Mutations in an antibody Fv modelled against a bacterial GIY-YIG nuclease family protein

Target sequence: MPYFVYEVVTHPDSGAKLLTYLETYPKYREAKLRVKEERDAHPDRDQQEFRLVFAKNQVEAEKLLSIPRDERVIGDI

Starting Fv: VH: EVQLVESGGGLVQPGGSLRLSCAASGFTFSSYVMHWVRQATGKGLEWVSGISKYDDTTYPDSVKGRFTISRENAKNSLYLQMNSLRAGDTAVYYCARENLGYTPGFYGMDVWGQGTTVTVSS VL: DIQMTQSPSTLSASVGDRVTITCRASQSILDDLAWYQQKPGKAPKLLIYKATSLQSGVPSRFSGSGSGTEFTLTISSLQPDDFATYYCKQHFDLITFGQGTKVEIK

Predicted complex (target, then binder):
């Protein structure tokens, strides 16, 4: 249903993630445009620090964003 | 041995209804976005519906209000209910699986069935 | 709706040729473009996703480029297995396929 947009900052020493909720959009294109807007505004930052996620609510979205990323299945929450 | 198999195609009169099924095997069906895509003889591909893992559905204007996509995760099955059928709905109907990646987004339709044929004719 | 226009509609080529197919979107779709190959009587096969990423198992002679509104599929050296119809597809706002490009043997 919704697309959540977050700032995701990984603490360099601990690997802990700081998640900042930015906005919820009903449509993929709106969320993707918002992520692009944030990335363009912060060209000195890692692009993966601004991310969208498809989830039923913020609890689930933050759970998905907290999983370490190596090779992952997006549809597999 | 990931596989999708469509069924339920046939001949139907204009204004009629038909329900297509797609049986999935060899993968965790409940984790995937699924689609229906159709192709009229000698024509290009046309997307007709999508469904998320949370049952959110999308349609183009050409079928919205007439077609309903649904899924039964316990049965590894995808469905397309087609109502108020028109001659222009005549096509081969494919079910397709949206690929997964490691960041949220769309990674293309990586697995397709063989298709089932729907003919809408008087 | 976002329209996807492919060119050319039909292309005649010989084995070994470099083949280029273009896809143009009526508005920016960022990188949300995929390329599919389809042979007669068969379902489409995914080649390229996110404009430039090669799908697993697809030969490296296939490559994708572009972003925004203009995209290109290139086959660096055409092989006998590559005679087929090719479709682009956007997934930025719903889904729209291009009309297809048929690559025929010269």
């Amino acid at each position: 249903m919704p697309y959540f947009v977050y700032e995701v900052v990984t603490h360099p020493d601990s690997g802990a993630k700081l998640l900042t909720y930015l906005e919820t959009y009903p449509k993929y294109r709106e969320a993707k445009l918002r992520v692009k807007e944030e990335r363009d505004a912060h060209p000195d930052r890692d692009q993966q620090e601004f991310r969208l996620v498809f989830a039923k609510n913020q609890v689930e979205a933050e759970k998905l964003l907290s999983i370490p990323r190596d090779e992952r299945v997006i549809g597999d929450i | 041995e990931v596989q999708l198999v469509e069924s339920g195609g046939g001949l139907v009169q204009p204004g009629g209804s038909l329900r297509l099924s797609c049986a999935a095997s060899g993968f965790t069906f409940s984790s995937y976005v699924m689609h229906w895509v159709r192709q009229a003889t000698g024509k290009g591909l046309e997307w007709v519906s999508g469904i998320s893992k949370y049952d959110d559905t999308t349609y183009p204007d050409s079928v919205k209000g007439r077609f309903t996509i649904s899924r039964e995760n316990a049965k590894n099955s995808l469905y397309l209910q087609m109502n108020s059928l028109r001659a222009g709905d005549t096509a081969v109907y494919y079910c397709a699986r949206e690929n997964l990646g490691y960041t949220p987004g769309f990674y293309g339709m990586d697995v397709w069935g063989q298709g089932t044929t729907v003919t809408v004719s008087s | 709706d976002i329209q996807m226009t492919q060119s050319p509609s039909t292309l005649s080529a010989s084995v070994g040729d470099r083949v280029t197919i273009t896809c143009r979107a009526s508005q920016s779709i960022l990188d949300d473009l995929a390329w599919y190959q389809q042979k007669p009587g068969k379902a489409p096969k995914l080649l390229i996703y996110k404009a430039t990423s090669l799908q697993s198992g697809v030969p490296s002679r296939f490559s994708g480029s572009g972003s925004g509104t203009e995209f290109t599929l290139t086959i660096s050296s055409l092989q006998p297995d590559d005679f087929a119809t090719y479709y682009c597809k956007q997934h930025f706002d719903l889904i729209t396929f291009g009309q297809g490009t048929k690559v025929e043997i010269k």

H: and L: mark the binder's heavy and light chains, each numbered sequentially, and residues without a prefix belong to the target. The binding effects described here were predicted from computed structures, and nothing was measured.

In the starting model, the light chain lay against a helix bearing Tyr28, Arg29, Lys32, Leu33 and Lys36. CDR-H2 met Met1, Phe54, Glu60 and the end of the target's C-terminal loop. CDR-H3 touched Tyr28, the strand residue Leu52 and the stretch from Arg69 to Val73.

1. L:D32G made a far poorer predicted binder and was dropped. In CDR-L1, L:Asp32 had hydrogen-bonded to Tyr28, formed a salt bridge with Lys32 and packed against both. Glycine has no side chain to do any of this, which probably explains why the mutant could not be placed reliably on the target.

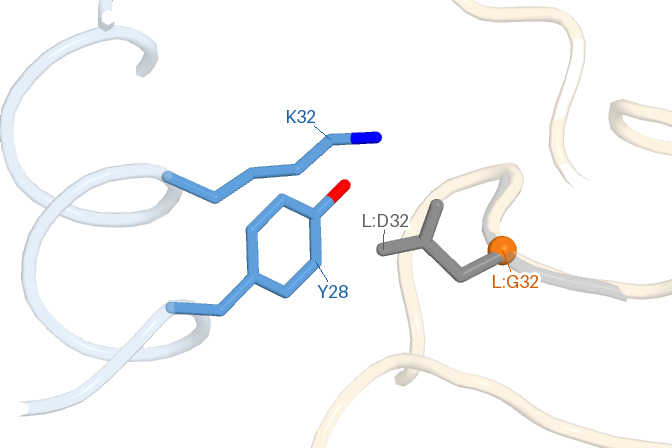
L:D32G overlaid on the earlier pose near Tyr28 and Lys32, with the old side chain gray, the new residue orange and target residues blue. The close-ups each come from a single predicted structure, whose polar contacts are dashed; only those that persist from model to model count as bonds in the text.

2. With H:K53L the modelled interface improved, and this mutant became the running best. H:Lys53 in CDR-H2 had hydrogen-bonded to the Gly75 backbone and rested on Ile77, whereas leucine packed against Ile74. The pose shifted: H:Ser31 and H:Tyr32 reached Ile74 and Gly75, and H:Tyr102 left Arg69 and Glu71 while gaining a backbone hydrogen bond with Leu52. A nonpolar side chain may suit this hydrophobic neighborhood, though the rearrangement could matter as much.

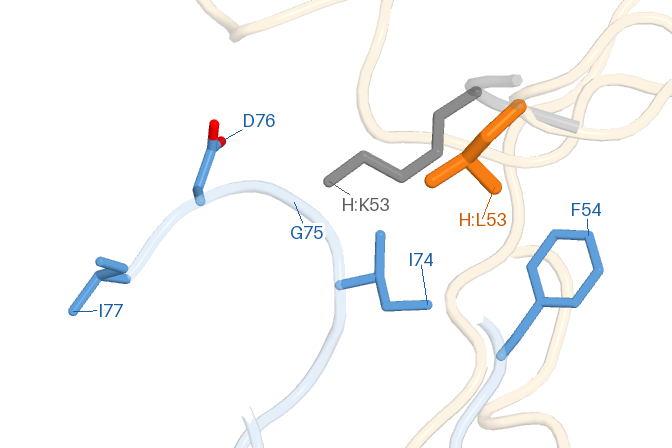
H:K53L with Phe54 and the Ile74 to Ile77 segment.

3. L:L30I ranked better and was carried forward. Isoleucine in CDR-L1 lay against Lys32, Leu33 and Lys36 just as leucine had, on a surface made nonpolar by Leu33 and the lysine stems. Elsewhere, H:Tyr32 lost touch with Gly75. These contacts did not explain the gain.

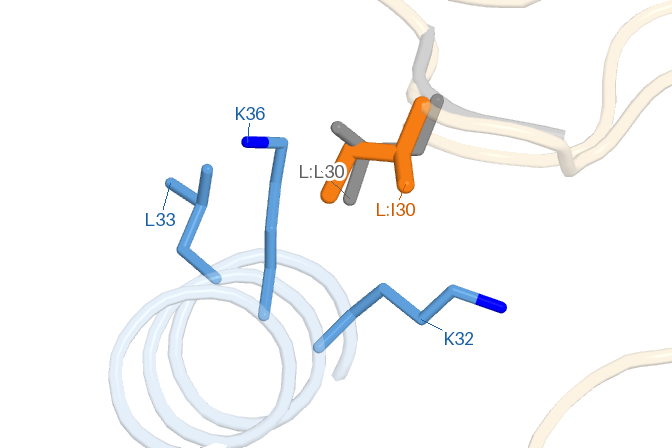
L:L30I beside Lys32, Leu33 and Lys36.

4. H:T28W + H:S31W + H:L53I was predicted to weaken binding and was set aside. In the running best, H:Thr28 hydrogen-bonded to the Gly75 backbone, H:Ser31 touched Ile74, and H:Leu53 now rested on Phe54. None of the replacements held a stable contact, and the shifted pose cost CDR-H2 its hydrogen bonds to Glu60 and Met1. The tryptophans may have been too bulky for CDR-H1, but their effect could not be separated from the isoleucine's.

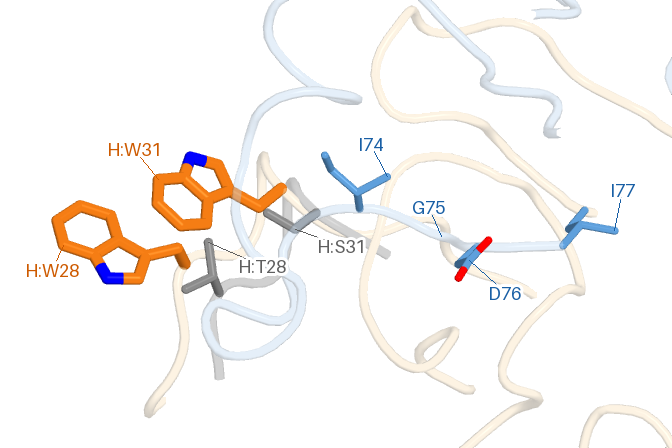
H:T28W and H:S31W near Ile74, Gly75, Asp76 and Ile77.

5. H:Y32P + H:R97A + H:G105N ranked far worse and was discarded. H:Arg97 had formed a salt bridge with Asp76, while H:Tyr32 only grazed Ile74 and Asp76, and H:Gly105 grazed Tyr28 and Lys32. No dependable pose emerged. Losing the charge pair or reshaping the loops, by adding a proline and removing a glycine, could each have contributed.

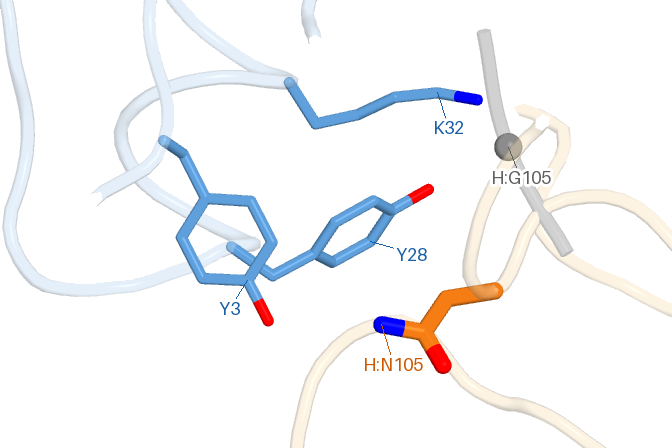
H:G105N overlaid on the earlier pose, with Tyr3, Tyr28 and Lys32.

6. H:Y54E + H:D56K + L:D32E gave a much poorer predicted binder and was not kept. H:Tyr54 had covered Met1 and Phe54 to Lys56 while hydrogen-bonding to Glu60, H:Asp56 had bonded to the Met1 backbone, and L:Asp32 had held Tyr28 and Lys32. The mutant's placement was too uncertain to assign contacts. Plausible costs included exchanging a ring for an acid near Glu60, reversing the charge beside Met1 and lengthening the light-chain acid.

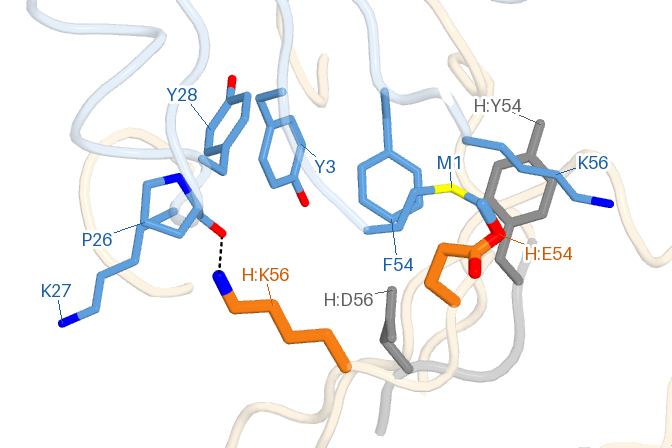
H:Y54E and H:D56K, with target residues including Met1, Tyr3, Phe54 and Lys56.

7. H:P104R left the ranking essentially unchanged, so the running best stood. H:Pro104 in CDR-H3 had packed on Val35 and Leu52, with a backbone hydrogen bond to Lys32. Arginine instead lay against the similarly charged Arg69, and L:Lys50 came close to Lys32. H:Thr103 gained packing on Val53 and Leu65 as H:Tyr102 left Val53, so new packing may have offset the repulsion and lost contacts.

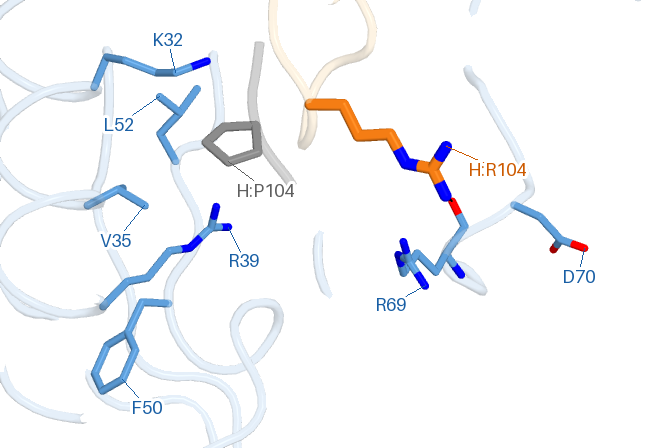
H:P104R, with target residues including Lys32, Val35, Leu52 and Arg69.

8. The modelled interface deteriorated with H:F106Y, which was dropped. H:Phe106 in CDR-H3 had packed against Tyr28, whereas tyrosine hydrogen-bonded to Tyr3. The pose moved, breaking the bond from H:Asp56 to Met1 and heavy-chain packing on Val53 and Arg72. The new hydrogen bond apparently did not repay these losses.

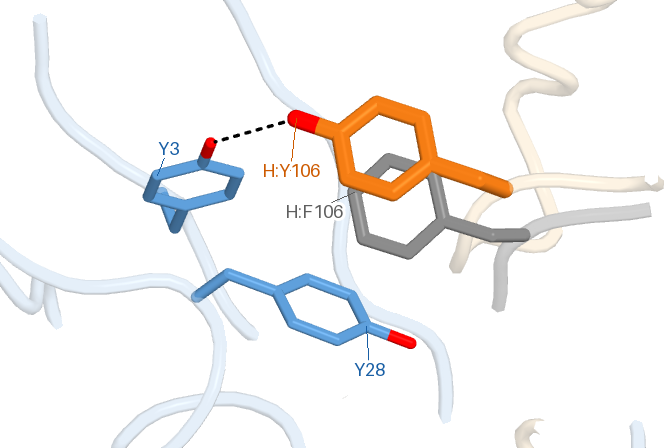
H:F106Y with Tyr3 and Tyr28.

9. H:N99L ranked about level with the running best and was not adopted. H:Asn99 in CDR-H3 had only brushed Arg72 and Ile74. Leucine packed against Arg72, but this contact on a flexible, charged side chain seemed to add little.

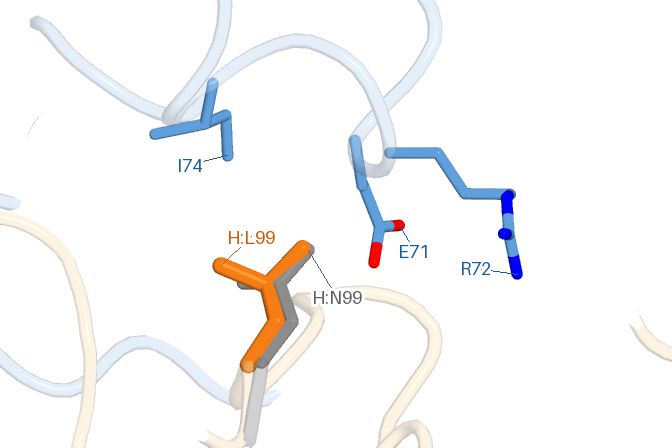
H:N99L near Glu71, Arg72 and Ile74.

10. H:F27W + H:D110S + L:F92Y was predicted to weaken binding greatly and was discarded. H:Phe27 and H:Asp110 had made marginal contact with Asp76 and Arg72, respectively, and their replacements made none that persisted. In CDR-L3, tyrosine kept the contacts of L:Phe92 with Arg29 and Lys32 but lost Leu33, perhaps because a hydroxyl suits that nonpolar spot poorly. The pose also shifted, releasing H:Asp56 from Met1 and H:Tyr102 from Val53. The heavy-chain mutations could equally have been responsible.

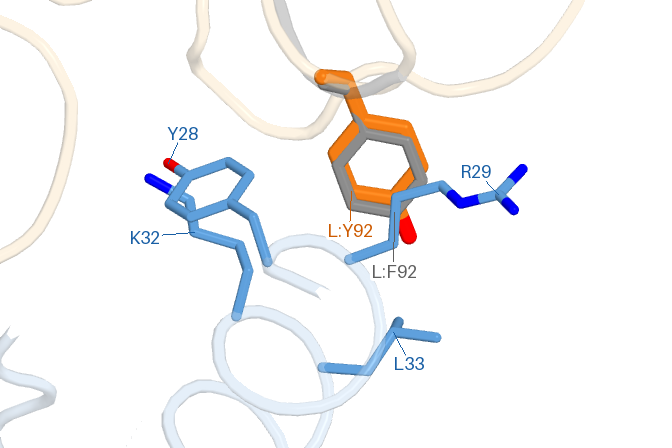
L:F92Y beside Tyr28, Arg29, Lys32 and Leu33.

11. H:Y102Q + H:P104R + H:G105D produced a far better predicted binder and became the running best. H:Tyr102 had bonded to Leu52 through its backbone and packed on Val53, Leu64 and Val73. Glutamine, whose amide both donates and accepts hydrogen bonds, engaged Arg51 and the backbone of Leu64, Leu65 and Ile67. H:Arg104 traded proline's contacts for a salt bridge with Glu60, a bond to the Phe54 backbone and packing on Phe54 and Leu64. Between them, the unchanged H:Thr103 gained bonds to the Leu52 and Phe54 backbone, while H:Asp105 only skimmed Leu52. Because H:P104R alone had been neutral, the gain probably required one or both neighboring mutations to reposition the loop.

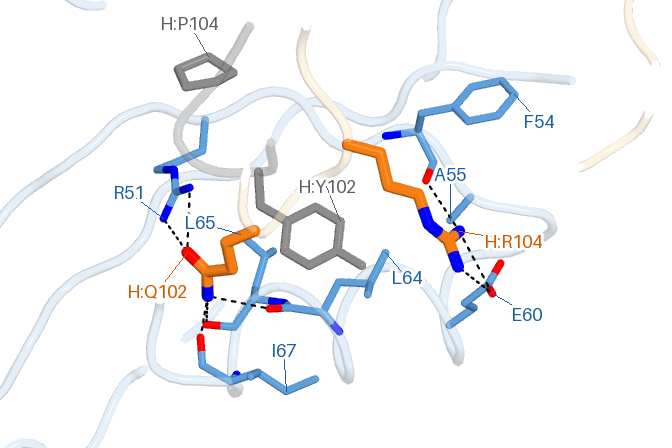
H:Y102Q and H:P104R, with the old binder overlaid on the new pose near Arg51, Phe54, Glu60, Leu64, Leu65 and Ile67.

12. H:S31Q + H:Q102S + H:R104K ranked worse and was not kept. H:Gln31 brushed Ile74, where serine no longer had a lasting contact. H:Ser102 still touched Ile67 but lost glutamine's hydrogen bonds, presumably for lack of reach. H:Lys104 retained packing on Phe54 and Leu64 without the salt bridge or backbone bond, suggesting that positive charge alone could not replace arginine's branched head. H:Asp56 also lost its bond to Met1, and no single mutation could be blamed.

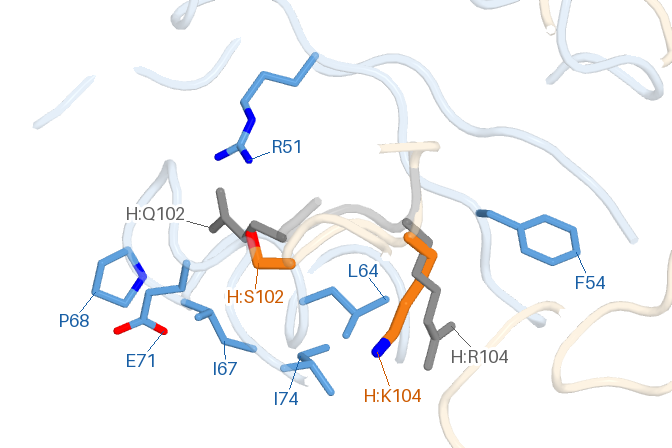
H:Q102S and H:R104K, with target residues including Arg51, Phe54, Leu64 and Ile67.

13. H:S31G made no appreciable difference to predicted binding and was not carried forward. Glycine added a backbone hydrogen bond to Arg72, and L:Asp93 formed a salt bridge with Arg29. The serine had lacked a stable partner, so its side chain was probably dispensable.

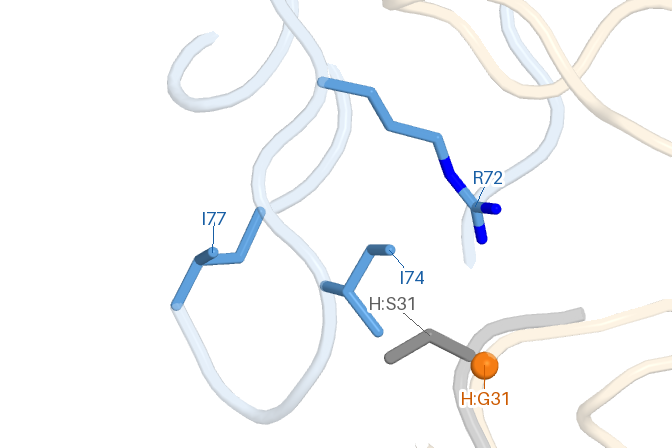
H:S31G near Arg72, Ile74 and Ile77.

14. With H:T103N + H:F106W + L:F92Y the modelled interface deteriorated sharply, and the running best stayed. Asparagine bonded to Arg51 but gave up threonine's bonds to Leu52 and Phe54 and its packing on Val53 and Leu65. H:Gln102 lost its bonds to Leu64 and Ile67 and now bonded to Arg51 through its backbone. H:Trp106 still lay on Tyr28, while L:Tyr92 bonded to the Arg29 backbone and again lost Leu33. Disruption around H:103 seemed the likeliest cause, although it was not tested separately.

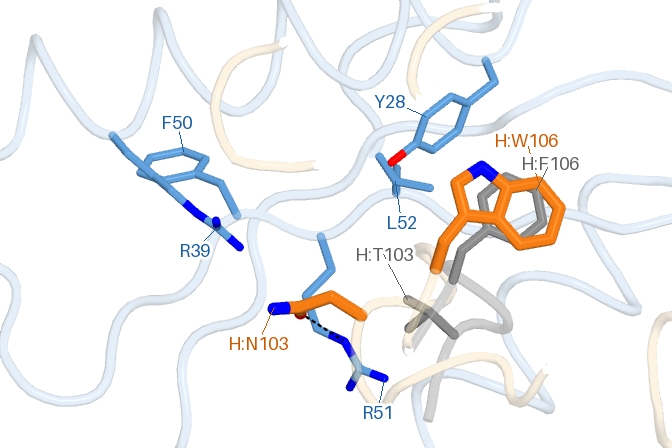
H:T103N and H:F106W, with the old binder overlaid on the new pose near Tyr28, Arg51 and Leu52.

15. H:D105S was a poorer predicted binder and was dropped. Like aspartate, serine only grazed Leu52, and it also brushed Ile77. The larger change was at H:Gln102, which lost its bonds to Arg51 and Leu64 and its packing on Ile67, while gaining contact with Arg69. A salt bridge from L:Asp93 to Arg29 did not compensate. H:Asp105 may therefore help hold the loop in shape despite making little contact itself.

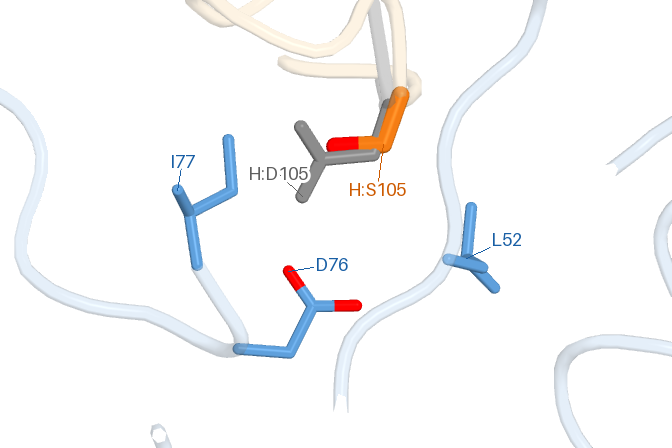
H:D105S with Leu52, Asp76 and Ile77.

Mutant 11 was the best overall, carrying H:K53L + H:Y102Q + H:P104R + H:G105D + L:L30I. It ranked far better than the start, and its interface was predicted with confidence.

Final Fv: VH: EVQLVESGGGLVQPGGSLRLSCAASGFTFSSYVMHWVRQATGKGLEWVSGISLYDDTTYPDSVKGRFTISRENAKNSLYLQMNSLRAGDTAVYYCARENLGQTRDFYGMDVWGQGTTVTVSS VL: DIQMTQSPSTLSASVGDRVTITCRASQSIIDDLAWYQQKPGKAPKLLIYKATSLQSGVPSRFSGSGSGTEFTLTISSLQPDDFATYYCKQHFDLITFGQGTKVEIK

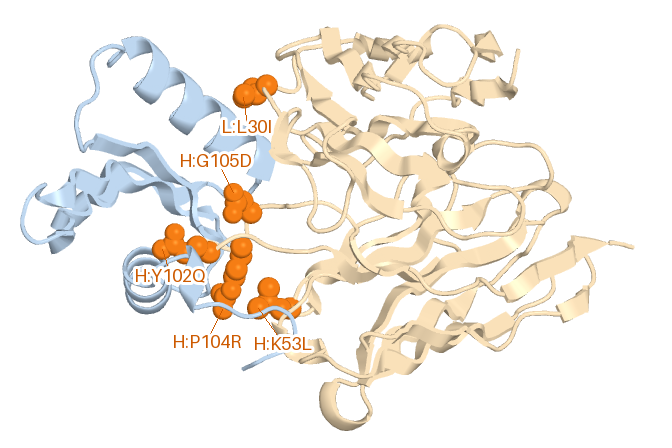
The final complex, with the target pale blue, the binder pale orange and side chains that differ from the start as orange spheres.

The predictions favored a CDR-H3 that hydrogen-bonded to exposed target backbone along Leu52 to Phe54 and Leu64 to Ile67. The preferred set was a long amide at H:102, threonine at H:103 and arginine at H:104 reaching Glu60, supported by aspartate at H:105. Around Phe54 and Met1, the best model used nonpolar H:Leu53, aromatic H:Tyr54 and acidic H:Asp56. On the basic helix, the models favored aspartate at L:32 for Tyr28 and Lys32, with hydrophobic cover from L:Ile30, L:Phe92 and H:Phe106.

The predictions argued against removing the L:32 side chain, adding a hydroxyl at H:106 or putting serine at H:105. With less certainty, since these were tested only in combinations, they also disfavored bulky CDR-H1 residues, new charges at H:54 and H:56, tyrosine at L:92 and departures from the Gln-Thr-Arg segment. Extra contacts with Arg72 brought no predicted benefit.